# Single replacements in a minibinder against a methyltransferase DNA binding domain protein

The target is methylated-DNA-[protein]-cysteine S-methyltransferase DNA binding domain-containing protein.

Target sequence: MMREPTAFEQRVYDLLNRIPKGKVVTYKEMAHALDCGSAQAIGQALKRNPYAPEVPCHRVIKTDGNIGGYSGETGGAKLRKKLKLLASEGVKFDSGGSLVSQDVVYRFSDES

Starting minibinder sequence: SPEERRERAEELMRYIINEMLKEGILKPENRAELKEMRRYAEAGEEDKAREILERVKAAKRAQ

Predicted complex (target, then binder):
Amino acid sequence: MMREPTAFEQRVYDLLNRIPKGKVVTYKEMAHALDCGSAQAIGQALKRNPYAPEVPCHRVIKTDGNIGGYSGETGGAKLRKKLKLLASEGVKFDSGGSLVSQDVVYRFSDES
Amino acid sequence: SPEERRERAEELMRYIINEMLKEGILKPENRAELKEMRRYAEAGEEDKAREILERVKAAKRAQ
Repeated sequence: MMREPTAFEQRVYDLLNRIPKGKVVTYKEMAHALDCGSAQAIGQALKRNPYAPEVPCHRVIKTDGNIGGYSGETGGAKLRKKLKLLASEGVKFDSGGSLVSQDVVYRFSDES
Repeated sequence: SPEERRERAEELMRYIINEMLKEGILKPENRAELKEMRRYAEAGEEDKAREILERVKAAKRAQ
């Protein structure tokens, strides 16, 4: 995807850039910060992000604490890349894909 | 140390991305410059990364 980001996508990328290394946010936190009722719209913006990993879409996880995944034929490869990126940042998941520690969950209101 | 360099590179890249968003230059046409800035930041060559950012900002203003 080689087009300019939409205004909505720019808002999403601005928020992603605020997530510190070693932290993650949930889709619920993204939705709240964007005042956006559509987790699907946020997910599409993350999927389209051509500036990864510099714009860190890998730091967004499902609201239930699961790392998330992609449906379809290539689901394993993207999940493995996300796991590797997060592990290199000190964020760990159990064998079921659930976040090991809640200490790494970031809220934008907690910015220091 | 290598850990300190990685942390400084992360901080610089956050600054660069924020500046590019603010200036309206986080665009496909500048993707190569973004990756070049990341390479310099990761190498600890912060002044070179900032120089590229200023060049992209100046090119936008000339349009």

All structures and changes in binding described here are computed predictions rather than measurements.

## Step 1: R6E

Arg6, in the binder's first helix, lies close to the similarly charged target Lys21. With glutamate in its place, predicted affinity rises sharply.

Glu6 forms a salt bridge with Lys21, and turning repulsion into attraction probably explains the gain. Farther away, binder Leu21, Leu26 and Arg31 gain contacts with target Gln10, Tyr13 and Met2, respectively. The R6E variant becomes the current lead.

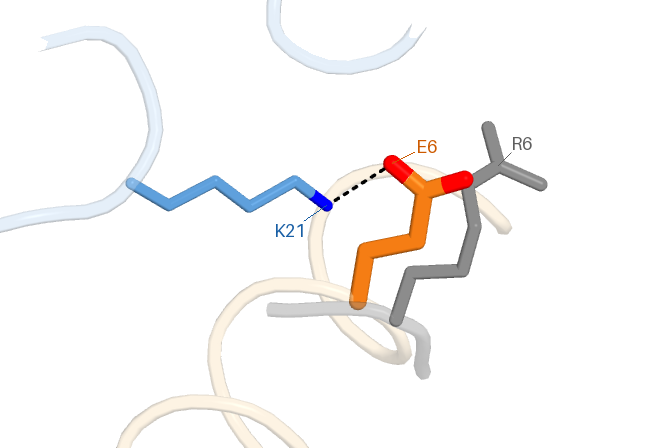
R6E beside target Lys21, with the old side chain in gray, the new one in orange and the target in blue. Dashes in these pictures mark polar contacts in a single prediction; the discussion ignores those that don't recur across predictions.

## Step 2: P28W

Pro28, in the loop between the binder's helices, rests against target Met2, Arg3 and Glu4. Replacing it with tryptophan is predicted to impair binding severely.

No reliable bound arrangement emerges. The bulky indole may fit poorly here, or the loop may need proline's rigidity.

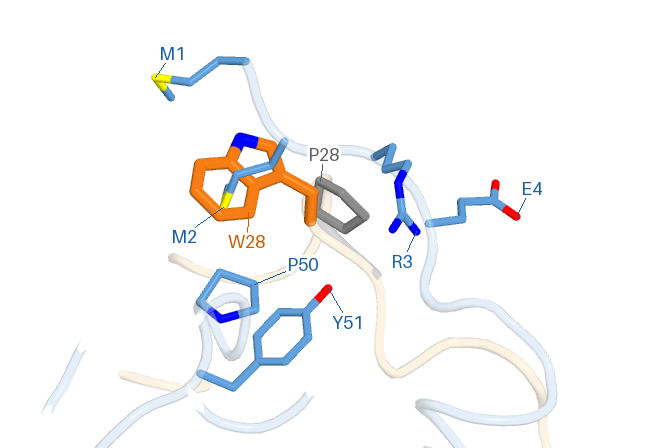
P28W laid onto the earlier design's pose, near target Met2, Arg3, Glu4 and Tyr51.

## Step 3: P28Y

Tyrosine replaces the same binder proline beside target Met2, Arg3 and Glu4. This variant is predicted to bind far more weakly than the current lead.

Tyr28 touches only Met2. Binder Leu26 gains a backbone hydrogen bond to target Tyr51, but the three packing contacts added in step 1 disappear, suggesting that the loop and its neighbors shift to accommodate the ring.

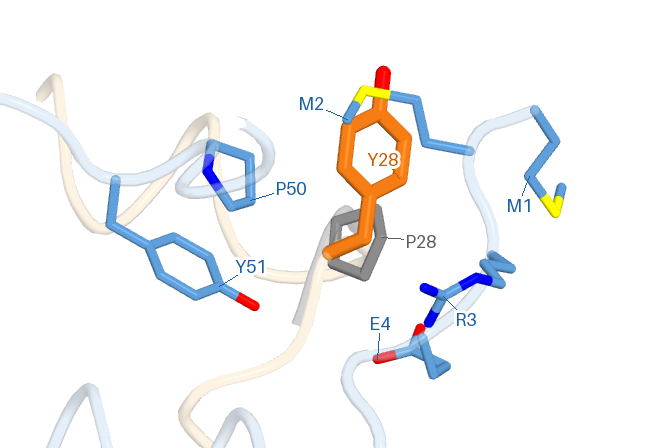
P28Y with target Met2, Arg3, Glu4 and Tyr51.

## Step 4: L21V

Leu21, in the binder's first helix, lies against Gln10, Tyr13 and Asp14 on a target helix. When it becomes valine, predicted affinity falls steeply.

The variant cannot be placed on the target with confidence. Valine is also hydrophobic, but is probably too short to reach across these residues.

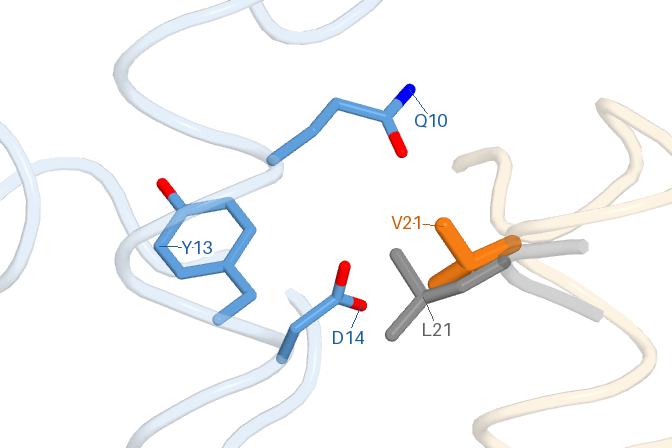
L21V facing target Gln10, Tyr13 and Asp14.

## Step 5: R31M

Arg31, in the binder's second helix, touches target Met2 and Tyr51 and hydrogen bonds to the backbone of target Pro50. With methionine here, predicted binding is greatly reduced.

The modelled complex is uncertain. Methionine offers a long chain for packing but cannot donate the hydrogen bond, which may be the decisive loss.

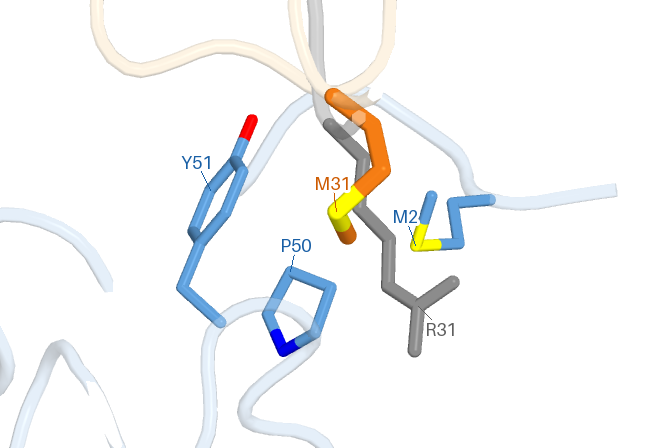
R31M among target Met2, Pro50 and Tyr51.

## Step 6: R38V

Valine replaces binder Arg38, a second-helix residue that lies against target Glu54 and forms a salt bridge with it. Predicted affinity falls far below that of the current lead.

No dependable binding position is found. A short, uncharged side chain cannot keep the salt bridge, and valine's branching may also destabilize the helix.

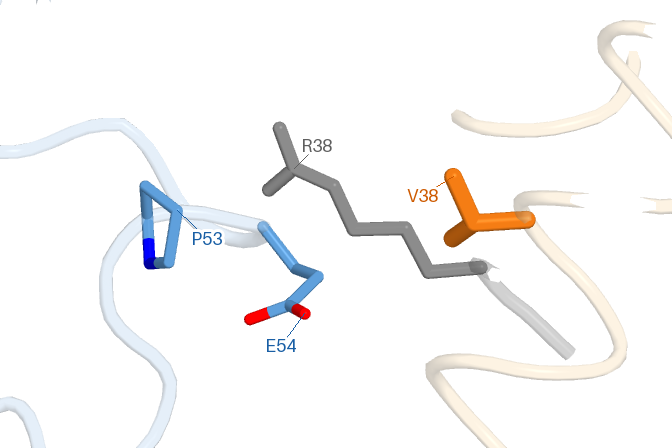
R38V next to target Pro53 and Glu54.

## Step 7: R14H

Arg14, in the binder's first helix, meets target Asn17 through packing and hydrogen bonds involving each residue's backbone, and sits near the positive target Arg59. Histidine at this position is predicted to impair binding greatly.

The binder's placement becomes unclear. Any relief of charge repulsion seems to be outweighed, perhaps by an awkward fit of the ring.

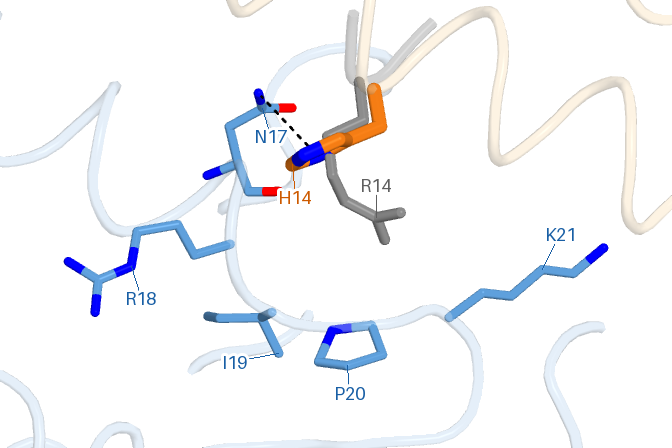
R14H alongside the target stretch from Asn17 to Lys21.

## Step 8: L26F

Binder Leu26 extends from the loop to contact target Tyr13 and Tyr51. The phenylalanine variant is predicted to bind much more weakly.

Its interface is not reliably defined. The space by the two tyrosines may be too tight for a larger, flat side chain.

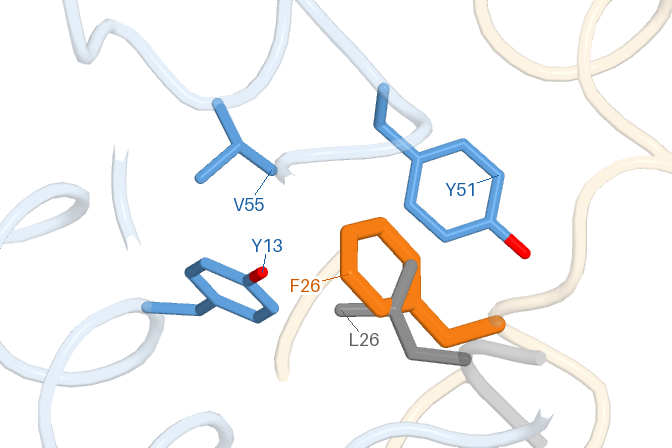
L26F with target Tyr13, Tyr51 and Val55.

## Step 9: L26Q

Glutamine takes the place of the same binder leucine against target Tyr13 and Tyr51. Predicted binding is strongly reduced, and the current lead still carries only R6E.

No convincing complex results. A polar amide probably suits this aromatic patch poorly, and together with step 8 this suggests that both leucine's shape and its hydrophobicity matter.

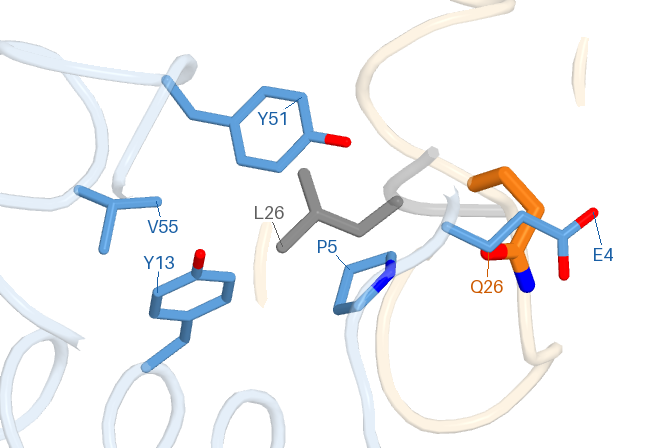
L26Q laid onto the earlier design's pose, near target Glu4, Tyr13, Tyr51 and Val55.

## Step 10: I17V

Ile17, in the binder's first helix, contacts target Asn17 and Val55. Shortening it to valine is predicted to improve binding.

Val17 keeps both contacts and also touches target Glu54. The smaller branched side chain may let the helix settle more snugly. R6E+I17V becomes the current lead.

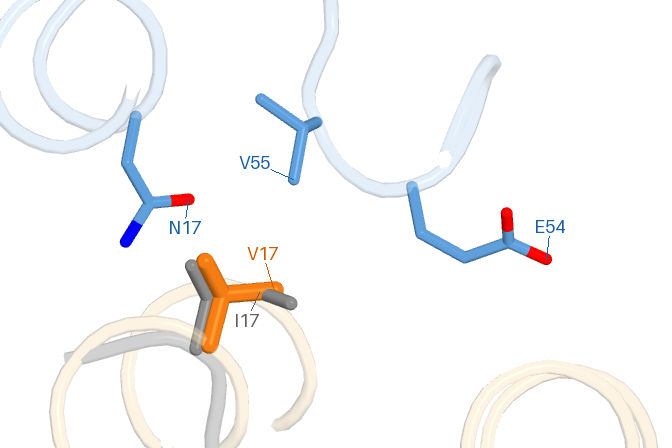
I17V against target Asn17, Glu54 and Val55.

## Step 11: R38K

In the current lead, binder Arg38 rests on target Pro53 and Glu54 and forms a salt bridge with the latter. On replacement with lysine, predicted affinity falls sharply.

Lys38 still touches Glu54, but without the salt bridge or the Pro53 contact. Binder Pro28 also parts from target Glu4, and binder Lys35 loses a hydrogen bond to the backbone of target Ala52. Positive charge alone appears insufficient without arginine's reach and broad guanidinium group.

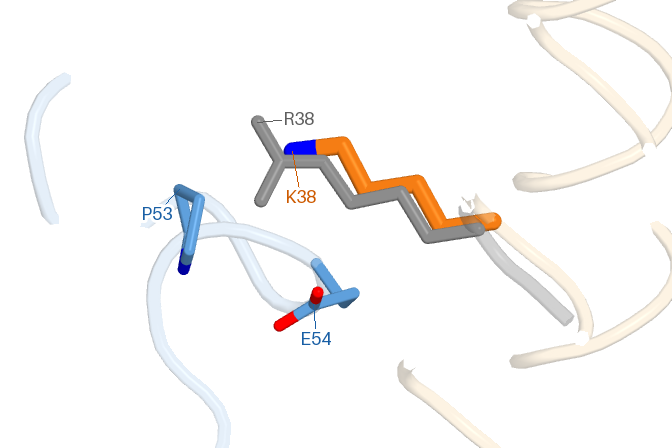
R38K beside target Pro53 and Glu54.

## Step 12: P28L

Leucine replaces binder Pro28, the loop residue against target Met2, Arg3 and Glu4. The resulting design is predicted to bind far more weakly.

Leu28 keeps those partners, reaches target Pro50 and Tyr51, and makes backbone hydrogen bonds to Glu4 and Tyr51. Binder Asn18 and Leu26 gain hydrogen bonds to target Asn17 and Tyr51, respectively. However, binder Val17, Leu21 and Arg31 lose their respective contacts with target Val55, Tyr13 and Tyr51. The local gains seem to cost more valuable packing elsewhere.

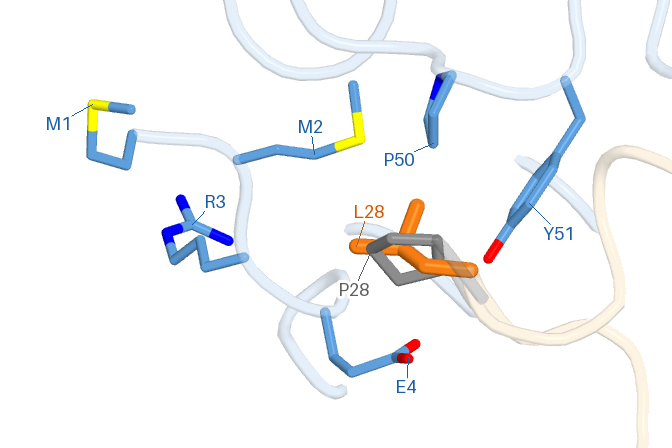
P28L among target Met2, Arg3, Glu4, Pro50 and Tyr51.

## Step 13: R31D

Binder Arg31, which hydrogen bonds to the backbone of target Pro50 and leans on target Tyr51, becomes aspartate. This is predicted to impair binding severely.

The bound geometry is left unresolved. Like methionine, aspartate lacks the hydrogen bond donor, and its negative charge may also be unwelcome near a backbone carbonyl.

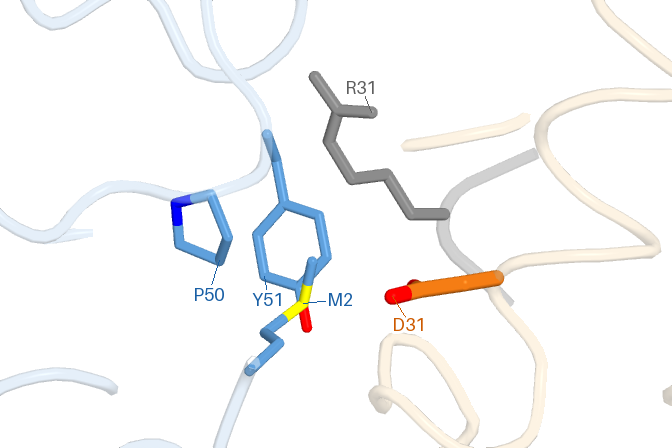
R31D with target Met2, Pro50 and Tyr51.

## Step 14: R14V

Valine replaces binder Arg14, which hydrogen bonds to target Asn17 through both its backbone and its side chain. Predicted binding is essentially unchanged, and the current lead keeps arginine.

Val14 retains the bond made by its own backbone. The arginine side chain thus appears dispensable, so its loss alone is unlikely to explain the histidine result.

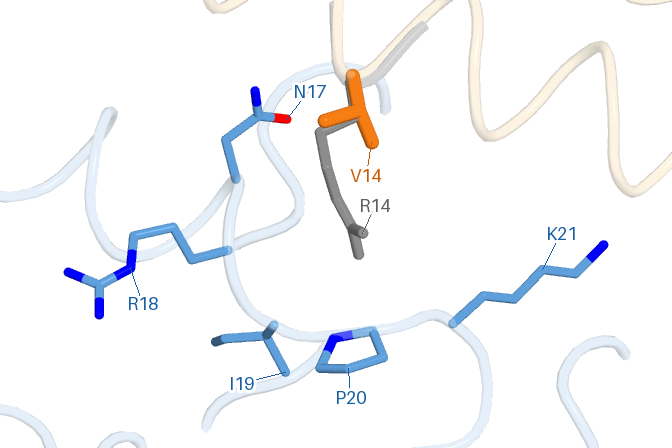
R14V near target Asn17, Arg18, Ile19, Pro20 and Lys21.

## Step 15: E10A

Glu10, in the binder's first helix, touches target Lys21 and forms a salt bridge with target Arg59. With alanine here, predicted affinity falls.

Ala10 still contacts Lys21, leaving the missing salt bridge as the likely cause.

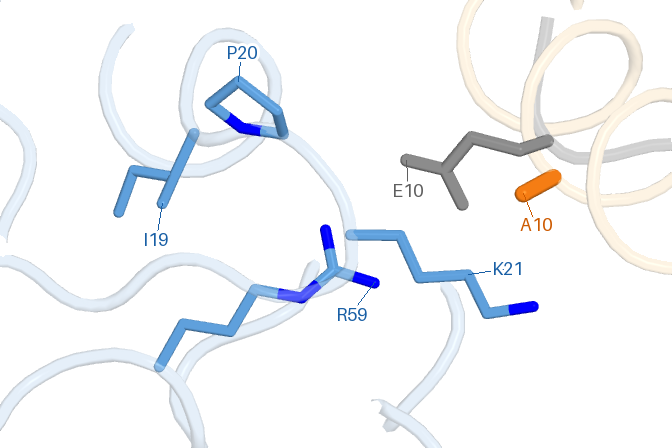
E10A facing target Ile19, Pro20, Lys21 and Arg59.

## Step 16: P28F

Phenylalanine stands in for binder Pro28 at its contact with target Met2, Arg3 and Glu4. Predicted binding is greatly reduced.

The variant has no well-defined position on the target. Like tryptophan, tyrosine and leucine, phenylalanine both adds bulk and removes proline's backbone constraint, so either effect could be responsible.

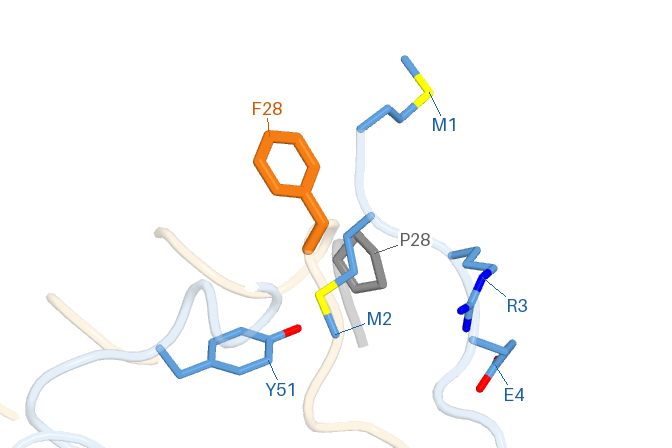
P28F next to target Met2, Arg3, Glu4 and Tyr51.

## Step 17: R14E

Binder Arg14, the hydrogen bond partner of target Asn17, becomes glutamate. The variant is predicted to bind much more weakly than the current lead.

There are no trustworthy contacts to explain this, and the nearby positive target residues might have been expected to favor an acid. Since valine is tolerated, the penalty probably comes from something glutamate introduces.

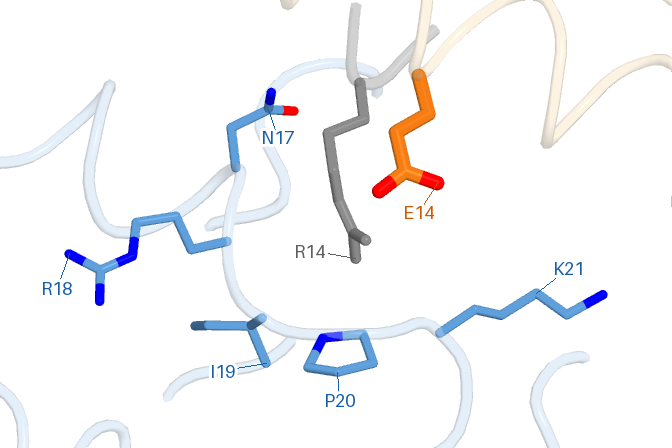
R14E alongside target Asn17 through Lys21.

## Step 18: M20L

Met20, in the binder's first helix, makes no consistent contact with the target. When leucine replaces it, predicted affinity falls steeply.

The complex can no longer be modelled with confidence, and interface contacts do not account for the loss. Methionine might help hold the binder's helices and loop in position.

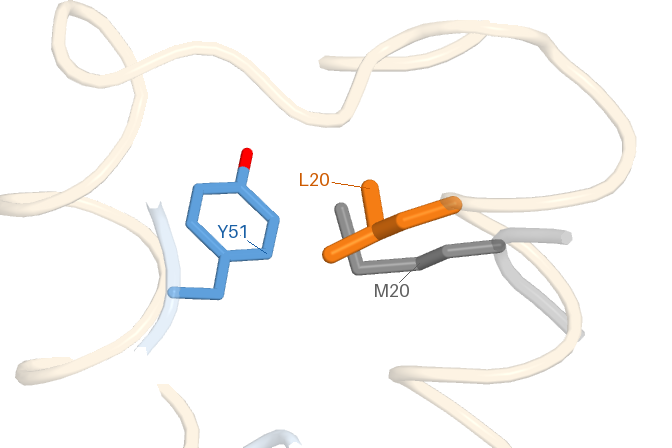
M20L shown with target Tyr51.

## Step 19: V17Y

Tyrosine replaces binder Val17, which sits against target Asn17, Glu54 and Val55. The replacement is predicted to impair binding greatly.

No clear binding mode remains. With valine ahead of isoleucine and far ahead of tyrosine, this site probably has room only for a compact side chain.

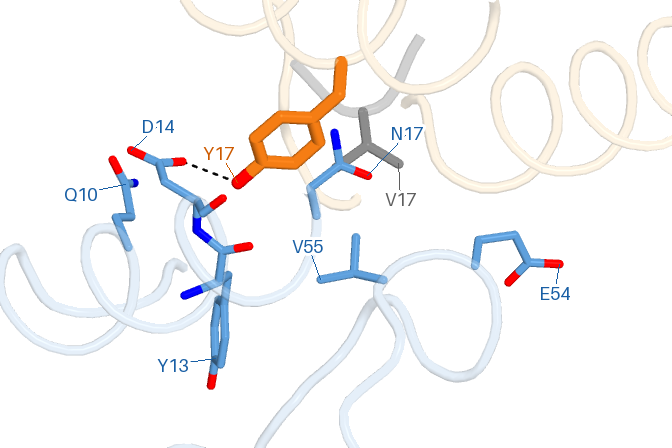
V17Y among target Tyr13, Asn17, Glu54 and Val55.

## Final design: R6E+I17V

The best design of the series carries R6E+I17V and is predicted to bind far more tightly than the starting minibinder.

Final sequence: SPEEREERAEELMRYIVNEMLKEGILKPENRAELKEMRRYAEAGEEDKAREILERVKAAKRAQ

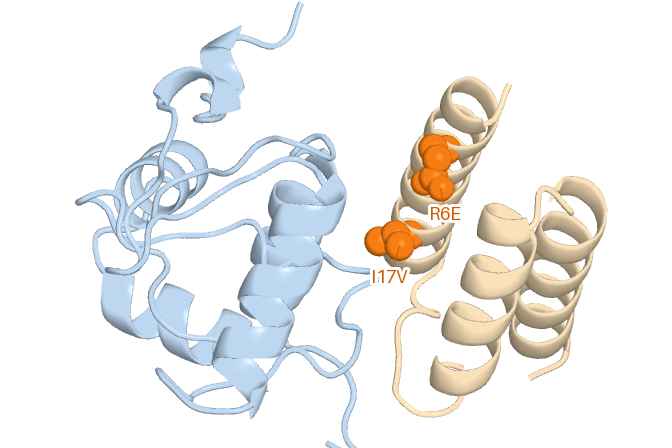
The whole final complex, with the target in pale blue, the binder in pale orange and the R6E+I17V side chains as orange spheres.

## What the predictions favor

The predictions favor a binder that matches two oppositely charged regions of the target. On the first helix, acidic Glu6 and Glu10 pair with target Lys21 and Arg59. On the second, basic Lys35 and Arg38 pair with target Glu54, while Arg31 hydrogen bonds to the backbone of target Pro50. Arginine is preferred at binder positions 31 and 38, and at 38 even lysine is a poor substitute.

Between these regions, modestly sized nonpolar side chains are favored: binder Val17 against target Asn17, Glu54 and Val55, binder Leu21 against target Tyr13 and Asp14, and binder Leu26 against target Tyr51. The loop's Pro28 suits target Met2, Arg3 and Glu4. Binder Met13, Lys27 and Leu34 also contact the target, but their importance is untested. Binder position 14 holds target Asn17 through its backbone and accepts arginine or valine.

In the binder, the predictions argue against arginine at 6, loss of the acid at 10, histidine or glutamate at 14, aromatic rings at 17, 26 and 28, a shorter side chain at 21 and a polar one at 26. They also favor keeping Met20, which has no steady target contact, and choosing Pro28 over a leucine that touches more of the target.